# A minibinder for a MIP18 family-like domain

How does a binder hold an exposed aromatic ring surrounded by negative charge? Covering the ring calls for nonpolar side chains, yet the neighbouring carboxylates prefer water or a polar partner. That was the problem posed by our target, a MIP18 family-like domain-containing protein.

The target sequence: MKFTDDQIADIGEEIINVLKTVYDPEIPVDIYELGLVYDVQISDDADVKIIMTLTTPNCPVAETLPQEVKDKVAEVENVKSVDLELTFEPSWNKDMMSEEAKFELGML

The starting binder, 82 residues long: SPAAFSPEEQEQIRRYRKAMFREYKELKELKETVSREELRRAIERTLRAMAAAVERVESPAARAAARRRYEMFRGQFYALLQ

A model of the two together, with the target as the first chain:
């Protein structure tokens, strides 16, 4: 089923809202504000690709956090499929955090 | 800390933190258009309101956490004067 540009934008907004409900277990800020989500790509058929990272390659949740993201995004209405790519290129750094995340962590 | 708070308490603390950031952003924008003295007065009014908001947090544990955040962040508000 092909969606209109407006419908794709609505799906994208809901995906972002869902990403804001997923928290890093080490840092009490959601993964979207932390800058862990590098890209969200949505096709006309609502096939979703998420490119994300972790705060370190040795993160103890390397197996569980990406799966939580994938599962939650797959629950968004009209999403057809979810492909998740975990990457460390570029490596995450604290400058990738939003101003809100930096404020919440006392880093401003 | 993640250990001690119920989901409701976590949401209460999170709501307070978001309100505090919203106020910070408004003051940062105000800084562009007002005098330093006007900004100082706005900061002080905002911080009094945020201190009062701590007392409206329902759970005593969440309220204590909000109070610690208020005290921690006061300095960031005053730093806008620099």
């Amino acid at each position: 089923m092909k969606f209109t540009d407006d419908q794709i934008a609505d799906i994208g907004e809901e995906i972002i809202n869902v990403l804001k409900t997923v928290y890093d277990p080490e840092i009490p800020v959601d993964i979207y504000e932390l800058g862990l989500v590098y890209d969200v790509q949505i096709s006309d058929d609502a096939d979703v690709k998420i490119i994300m990272t972790l705060t370190t390659p040795n993160c103890p949740v390397a197996e569980t956090l990406p799966q939580e993201v994938k599962d939650k995004v797959a629950e968004v209405e009209n999403v057809k499929s979810v492909d998740l790519e975990l990457t460390f290129e570029p490596s995450w750094n604290k400058d990738m955090m939003s101003e809100e995340a930096k404020f919440e962590l006392g880093m401003l | 800390s993640p250990a001690a708070f119920s989901p409701e308490e976590q949401e209460q603390i999170r709501r307070y933190r978001k309100a505090m950031f919203r106020e910070y952003k408004e003051l940062k924008e105000l800084k562009e258009t007002v005098s330093r003295e006007e900004l100082r007065r706005a900061i002080e009014r905002t911080l009094r309101a945020m201190a009062a908001a701590v007392e409206r947090v329902e759970s005593p544990a969440a309220r204590a956490a909000a109070r610690r955040r208020y005290e921690m962040f006061r300095g960031q508000f005053y730093a806008l004067l620099q």

Every structure and binding outcome here came from computation rather than experiment.

The target's Phe103 sat on a helix with Glu99, Glu100 and Glu104, followed by a loop ending at Leu108. The binder met that ring with Met20, Phe21 and Tyr24 from helix 1, and Phe73, Gln76 and Phe77 from helix 3. Each candidate was built on the best design so far and compared with it.

## Helix 3 and the target's helix

We began with E23A/Q76H, and predicted binding was on a par with the start, which we kept. The binder's Glu23, on helix 1, had lacked a lasting partner, while Gln76 had touched target Phe103. This candidate could not be placed reliably, so contacts did not explain the tie.

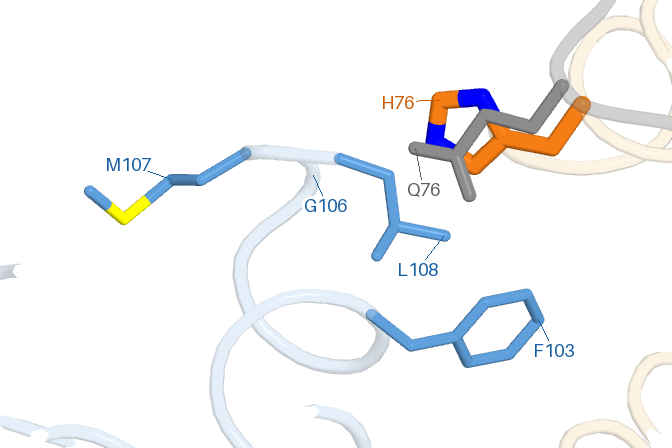
Q76H near target Phe103, Gly106, Met107 and Leu108, with the old side chain gray, the new one orange and target residues blue. Each close-up shows one of several predicted models, with close polar atoms joined by dashes; the description keeps to bonds found in a majority of the models.

Once R69E/F77D was introduced, the modelled interaction weakened. The binder's Arg69 had hydrogen-bonded to the backbone of target Glu104, and its Phe77 had rested against Phe103. The new arrangement was uncertain, but two more carboxylates plausibly suited neither the ring nor its acidic neighbours.

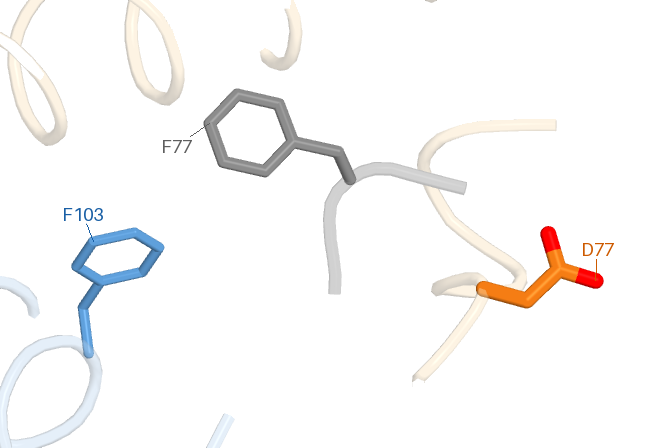
F77D laid onto the earlier design's pose, beside target Phe103.

## The middle of helix 1

The binder was altered by F21H, and its predicted grip loosened. Its Phe21 had lain across target Glu99, Glu100 and Phe103. No dependable geometry emerged for histidine, whose smaller, more polar ring may have covered that surface less well.

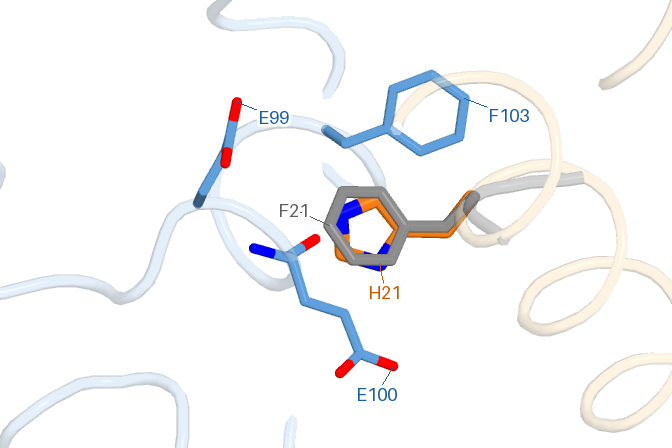
F21H laid onto the earlier pose, with target Glu99, Glu100 and Phe103.

In terms of predicted binding, M20S/F21Y was a large improvement. The binder's Ser20 still touched target Phe103, as methionine had, while Tyr21 kept the old ring contacts and added a hydrogen bond to target Glu99. On helix 3, Met72 now reached target Leu105 and Gly106, and Gln76 also reached Gly106. Less bulk at position 20 may have let the helices settle closer, but neither replacement was tested alone. We carried both forward.

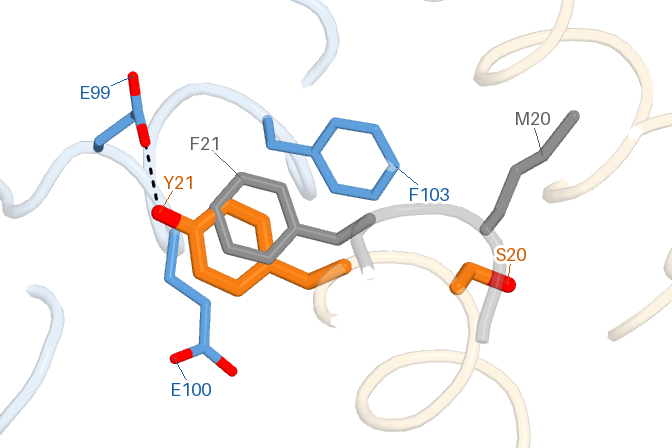
M20S/F21Y with target Glu99, Glu100 and Phe103.

## The polar rim

After R17E/Q76Y, the binder was expected to bind far more loosely. Its Arg17, on helix 1, had formed a salt bridge with target Glu104, and its Gln76 had hydrogen-bonded to the backbone of target Phe103, Met107 and Leu108. Without a trustworthy structure, we could only suspect charge repulsion or a poor fit for tyrosine.

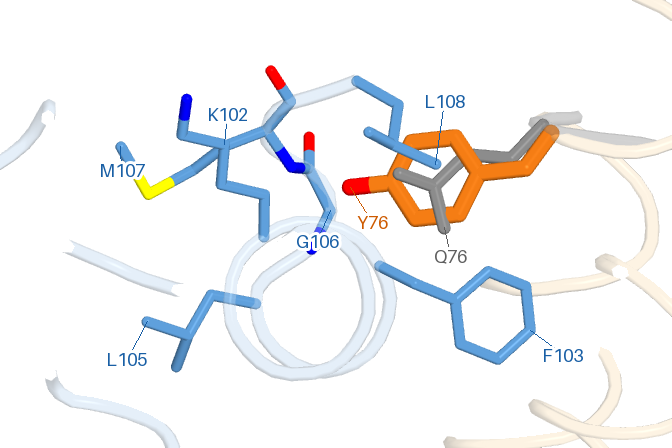
Q76Y laid onto the earlier pose, with target Lys102, Phe103 and Leu105 through Leu108.

Our calculations indicated that R14K was roughly neutral toward complex formation. Arg14, on the binder's helix 1, had only grazed target Lys20 and Tyr23, and lysine found no persistent partner. There was apparently little to lose, and arginine stayed.

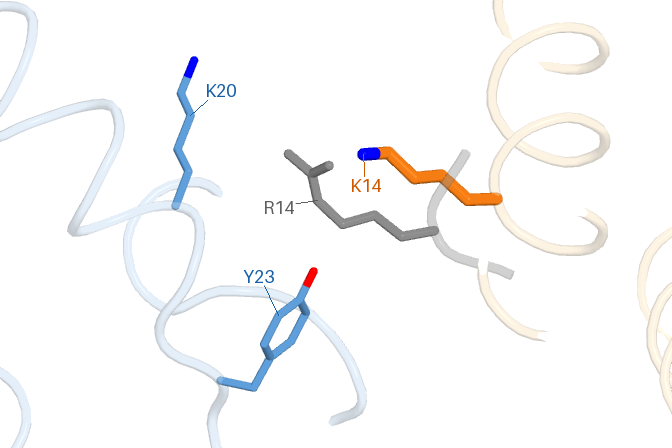
R14K near target Lys20 and Tyr23.

## The aromatic cluster

We examined F77W, and the computed result was a large loss of binding. The binder's Phe77 had leaned on target Phe103, whereas the tryptophan candidate had no clear placement. Its larger double ring may have crowded the site.

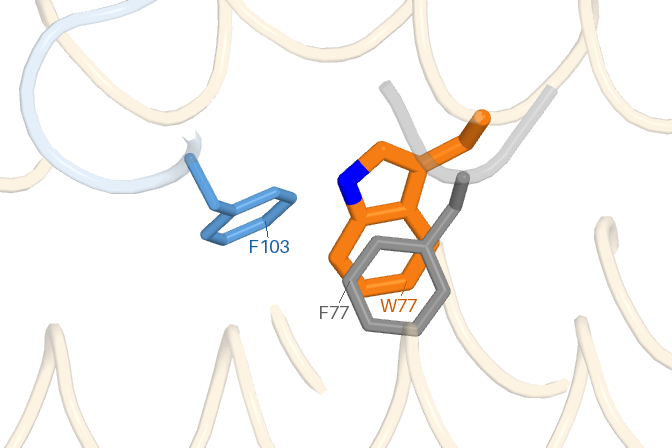
F77W beside target Phe103.

Once Y21L/F73S was introduced, the predicted interaction weakened sharply. The binder's Leu21 still met target Glu100 and Phe103 but lost Glu99, hydrogen bond included. Ser73 only brushed Phe103, where phenylalanine had covered it and target Glu104. The salt bridge from binder Lys18 to Glu100 also went, along with some packing against the target's loop, suggesting that one or both rings supported the wider interface.

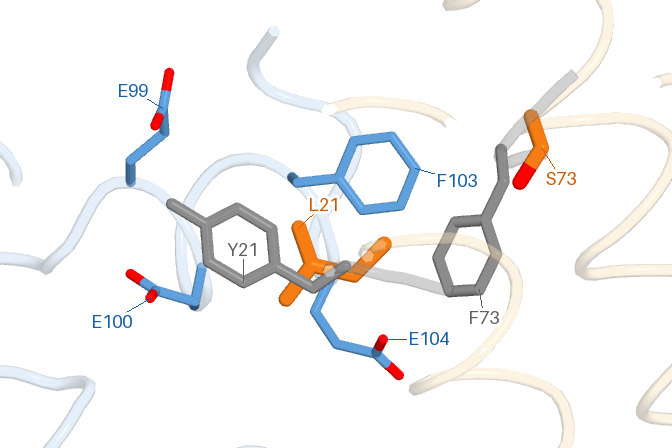
Y21L/F73S with target Glu99, Glu100, Phe103 and Glu104.

Altering the binder by Y24I/F73Y greatly loosened its modelled grip. Its Tyr24 had spanned target Phe103 and Leu108, and its Phe73 had spanned Phe103 and Glu104. The new contacts were unresolved. Losing the ring at 24, burying a hydroxyl at 73, or both could have been responsible.

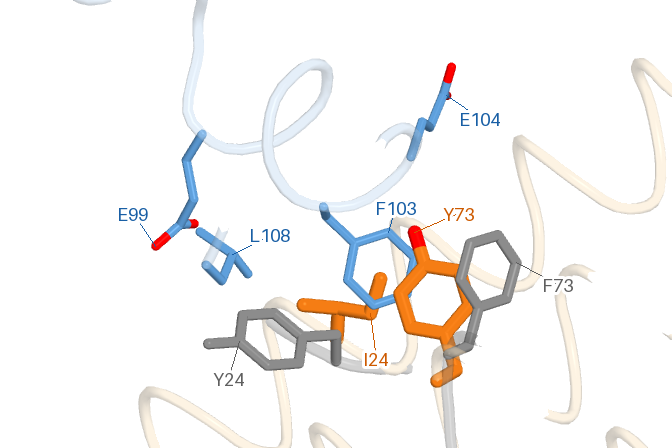
Y24I/F73Y laid onto the earlier pose, with target Glu99, Phe103, Glu104 and Leu108.

## The target's glutamates and terminal loop

For predicted binding, Y21F/Q76H was neither a clear gain nor a clear loss. The binder's Phe21 packed as tyrosine had, without the bond to target Glu99. His76 preserved glutamine's packing but bonded only to the backbone of target Phe103. Meanwhile, binder Arg69 gained a salt bridge to target Glu104, and Phe73 lost contact with that residue. The Tyr21 hydroxyl thus seemed dispensable in this setting, though we kept neither replacement.

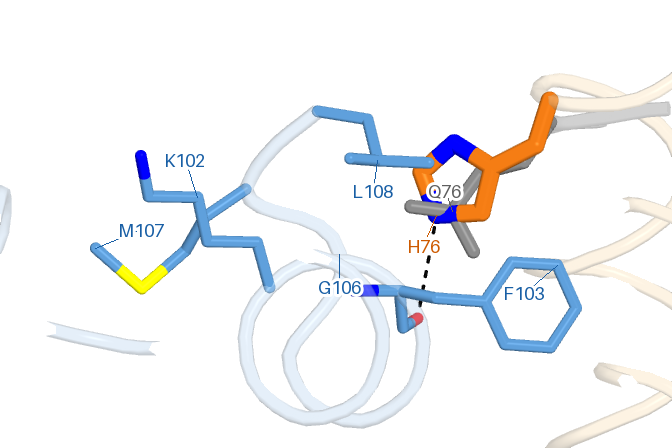
Q76H with target Lys102, Phe103 and Gly106 through Leu108.

After R17N/Q76W, the binder was expected to bind much as before. Its Asn17 touched target Glu104 without arginine's salt bridge. Trp76 gave up the backbone hydrogen bonds but still lay against target Phe103, Gly106 and Leu108. Broad packing may have compensated, or one replacement may have offset the other. The best design so far stood.

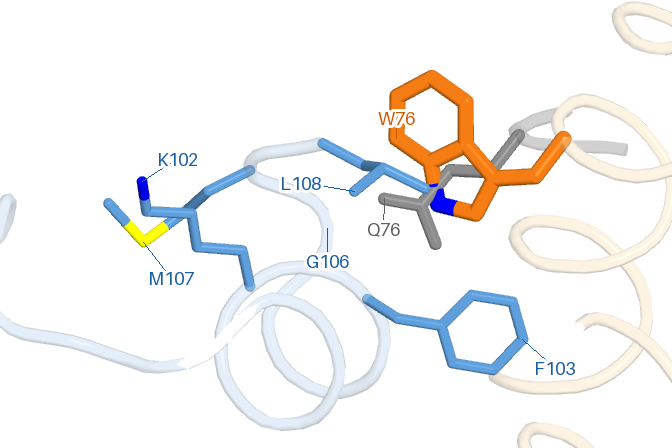
Q76W with target Lys102, Phe103 and Gly106 through Leu108.

Our calculations indicated that R17S favored complex formation, and we carried it forward. Notice that the binder's Ser17 stayed against target Glu104 but surrendered the salt bridge, so the contacts alone did not explain the gain. Perhaps immobilizing and dehydrating a long arginine had cost more than its charge pairing returned.

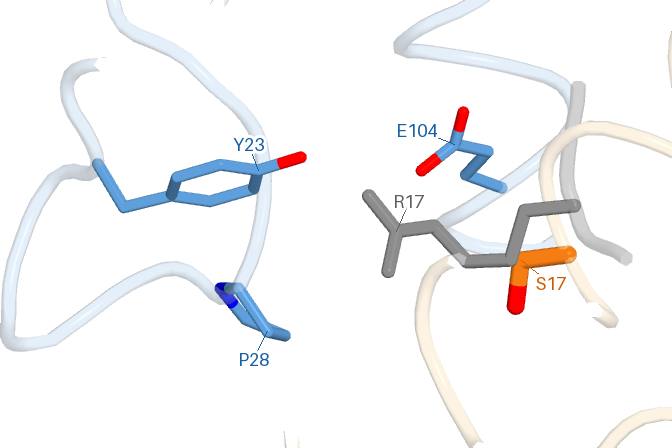
R17S with target Tyr23, Pro28 and Glu104.

We examined S20N/Q76K, and the result was a large predicted loss against this new benchmark. The binder's Ser20 had sat against target Phe103, while Gln76 had bonded to the target's backbone. The candidate's position was left in doubt. Asparagine may have put an awkward amide beside the ring, and lysine, unlike glutamine, could not accept a hydrogen bond.

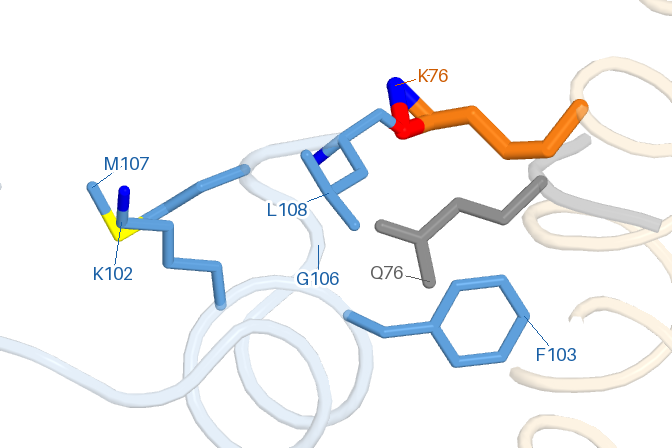
Q76K with target Lys102, Phe103 and Gly106 through Leu108.

## Around the target's Phe103

The binder was altered by F73A, and its computed grip slackened. Its Ala73 retained contact with target Phe103 but no longer reached Glu104. On the other helix, Lys18 lost salt bridges to target Asp30 and Glu104, hinting that the ring had helped orient the whole binder.

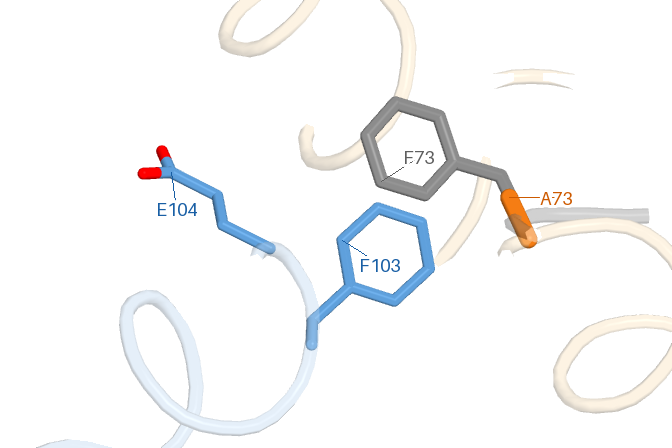
F73A with target Phe103 and Glu104.

In modelled binding, R14I/Y21T was a long step backward. The binder's Arg14 had by then rested on target Tyr23, and its Tyr21 had covered Glu99, Glu100 and Phe103. No convincing complex emerged. Losing the ring at 21 seemed the likelier cause, given the histidine and leucine candidates, although Ile14 could have contributed.

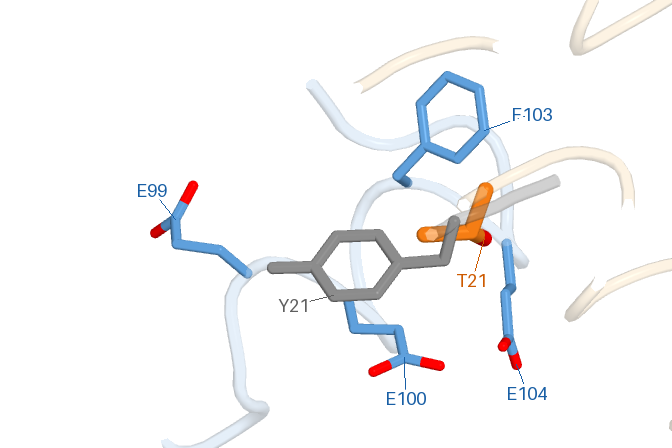
Y21T with target Glu99, Glu100, Phe103 and Glu104.

After Y24E, the binder was predicted to hold far more weakly. Its Tyr24 had bridged target Phe103 and Leu108, and the new geometry was unreliable. Glutamate presumably removed that nonpolar cover while bringing negative charge toward an acidic helix.

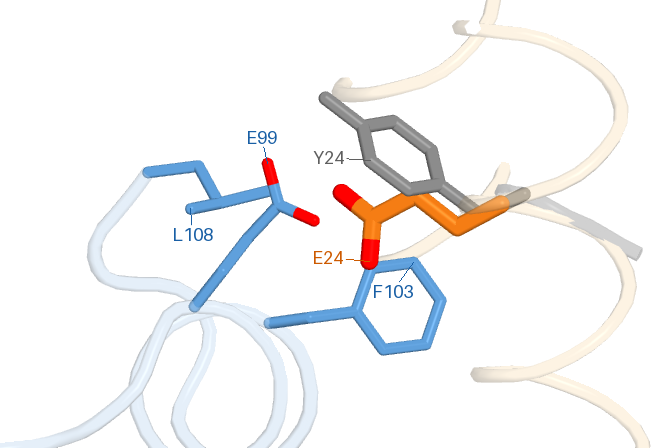
Y24E laid onto the earlier pose, with target Glu99, Phe103 and Leu108.

## The whole interface

The best design overall carried R17S/M20S/F21Y. It had a confidently modelled interface and was predicted to bind far better than the start.

Its sequence: SPAAFSPEEQEQIRRYSKASYREYKELKELKETVSREELRRAIERTLRAMAAAVERVESPAARAAARRRYEMFRGQFYALLQ

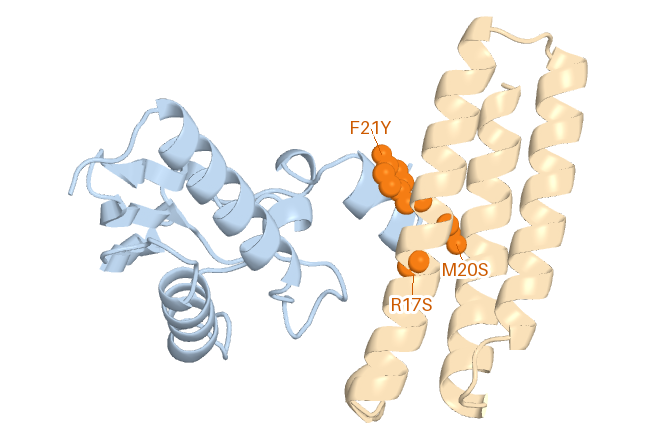
The final complex, with the target pale blue, the binder pale orange and side chains that differ from the start as orange spheres.

So what did this target want? The predictions favored enclosing its Phe103 with the binder's aromatic rings: tyrosine, or perhaps phenylalanine, at 21, tyrosine at 24, and phenylalanines at 73 and 77. Beside them they favored small serines at 17 and 20, though only Ser17 was tested alone. Binder Gln76 held the terminal loop's backbone, with histidine or tryptophan tolerated in paired replacements, while Lys18 and Lys28 met the target's carboxylates.

The predictions argued against shrinking those rings, enlarging Phe77, or adding acidic side chains to the binding face. Close packing around the target's ring appeared to matter more than keeping every hydrogen bond or salt bridge.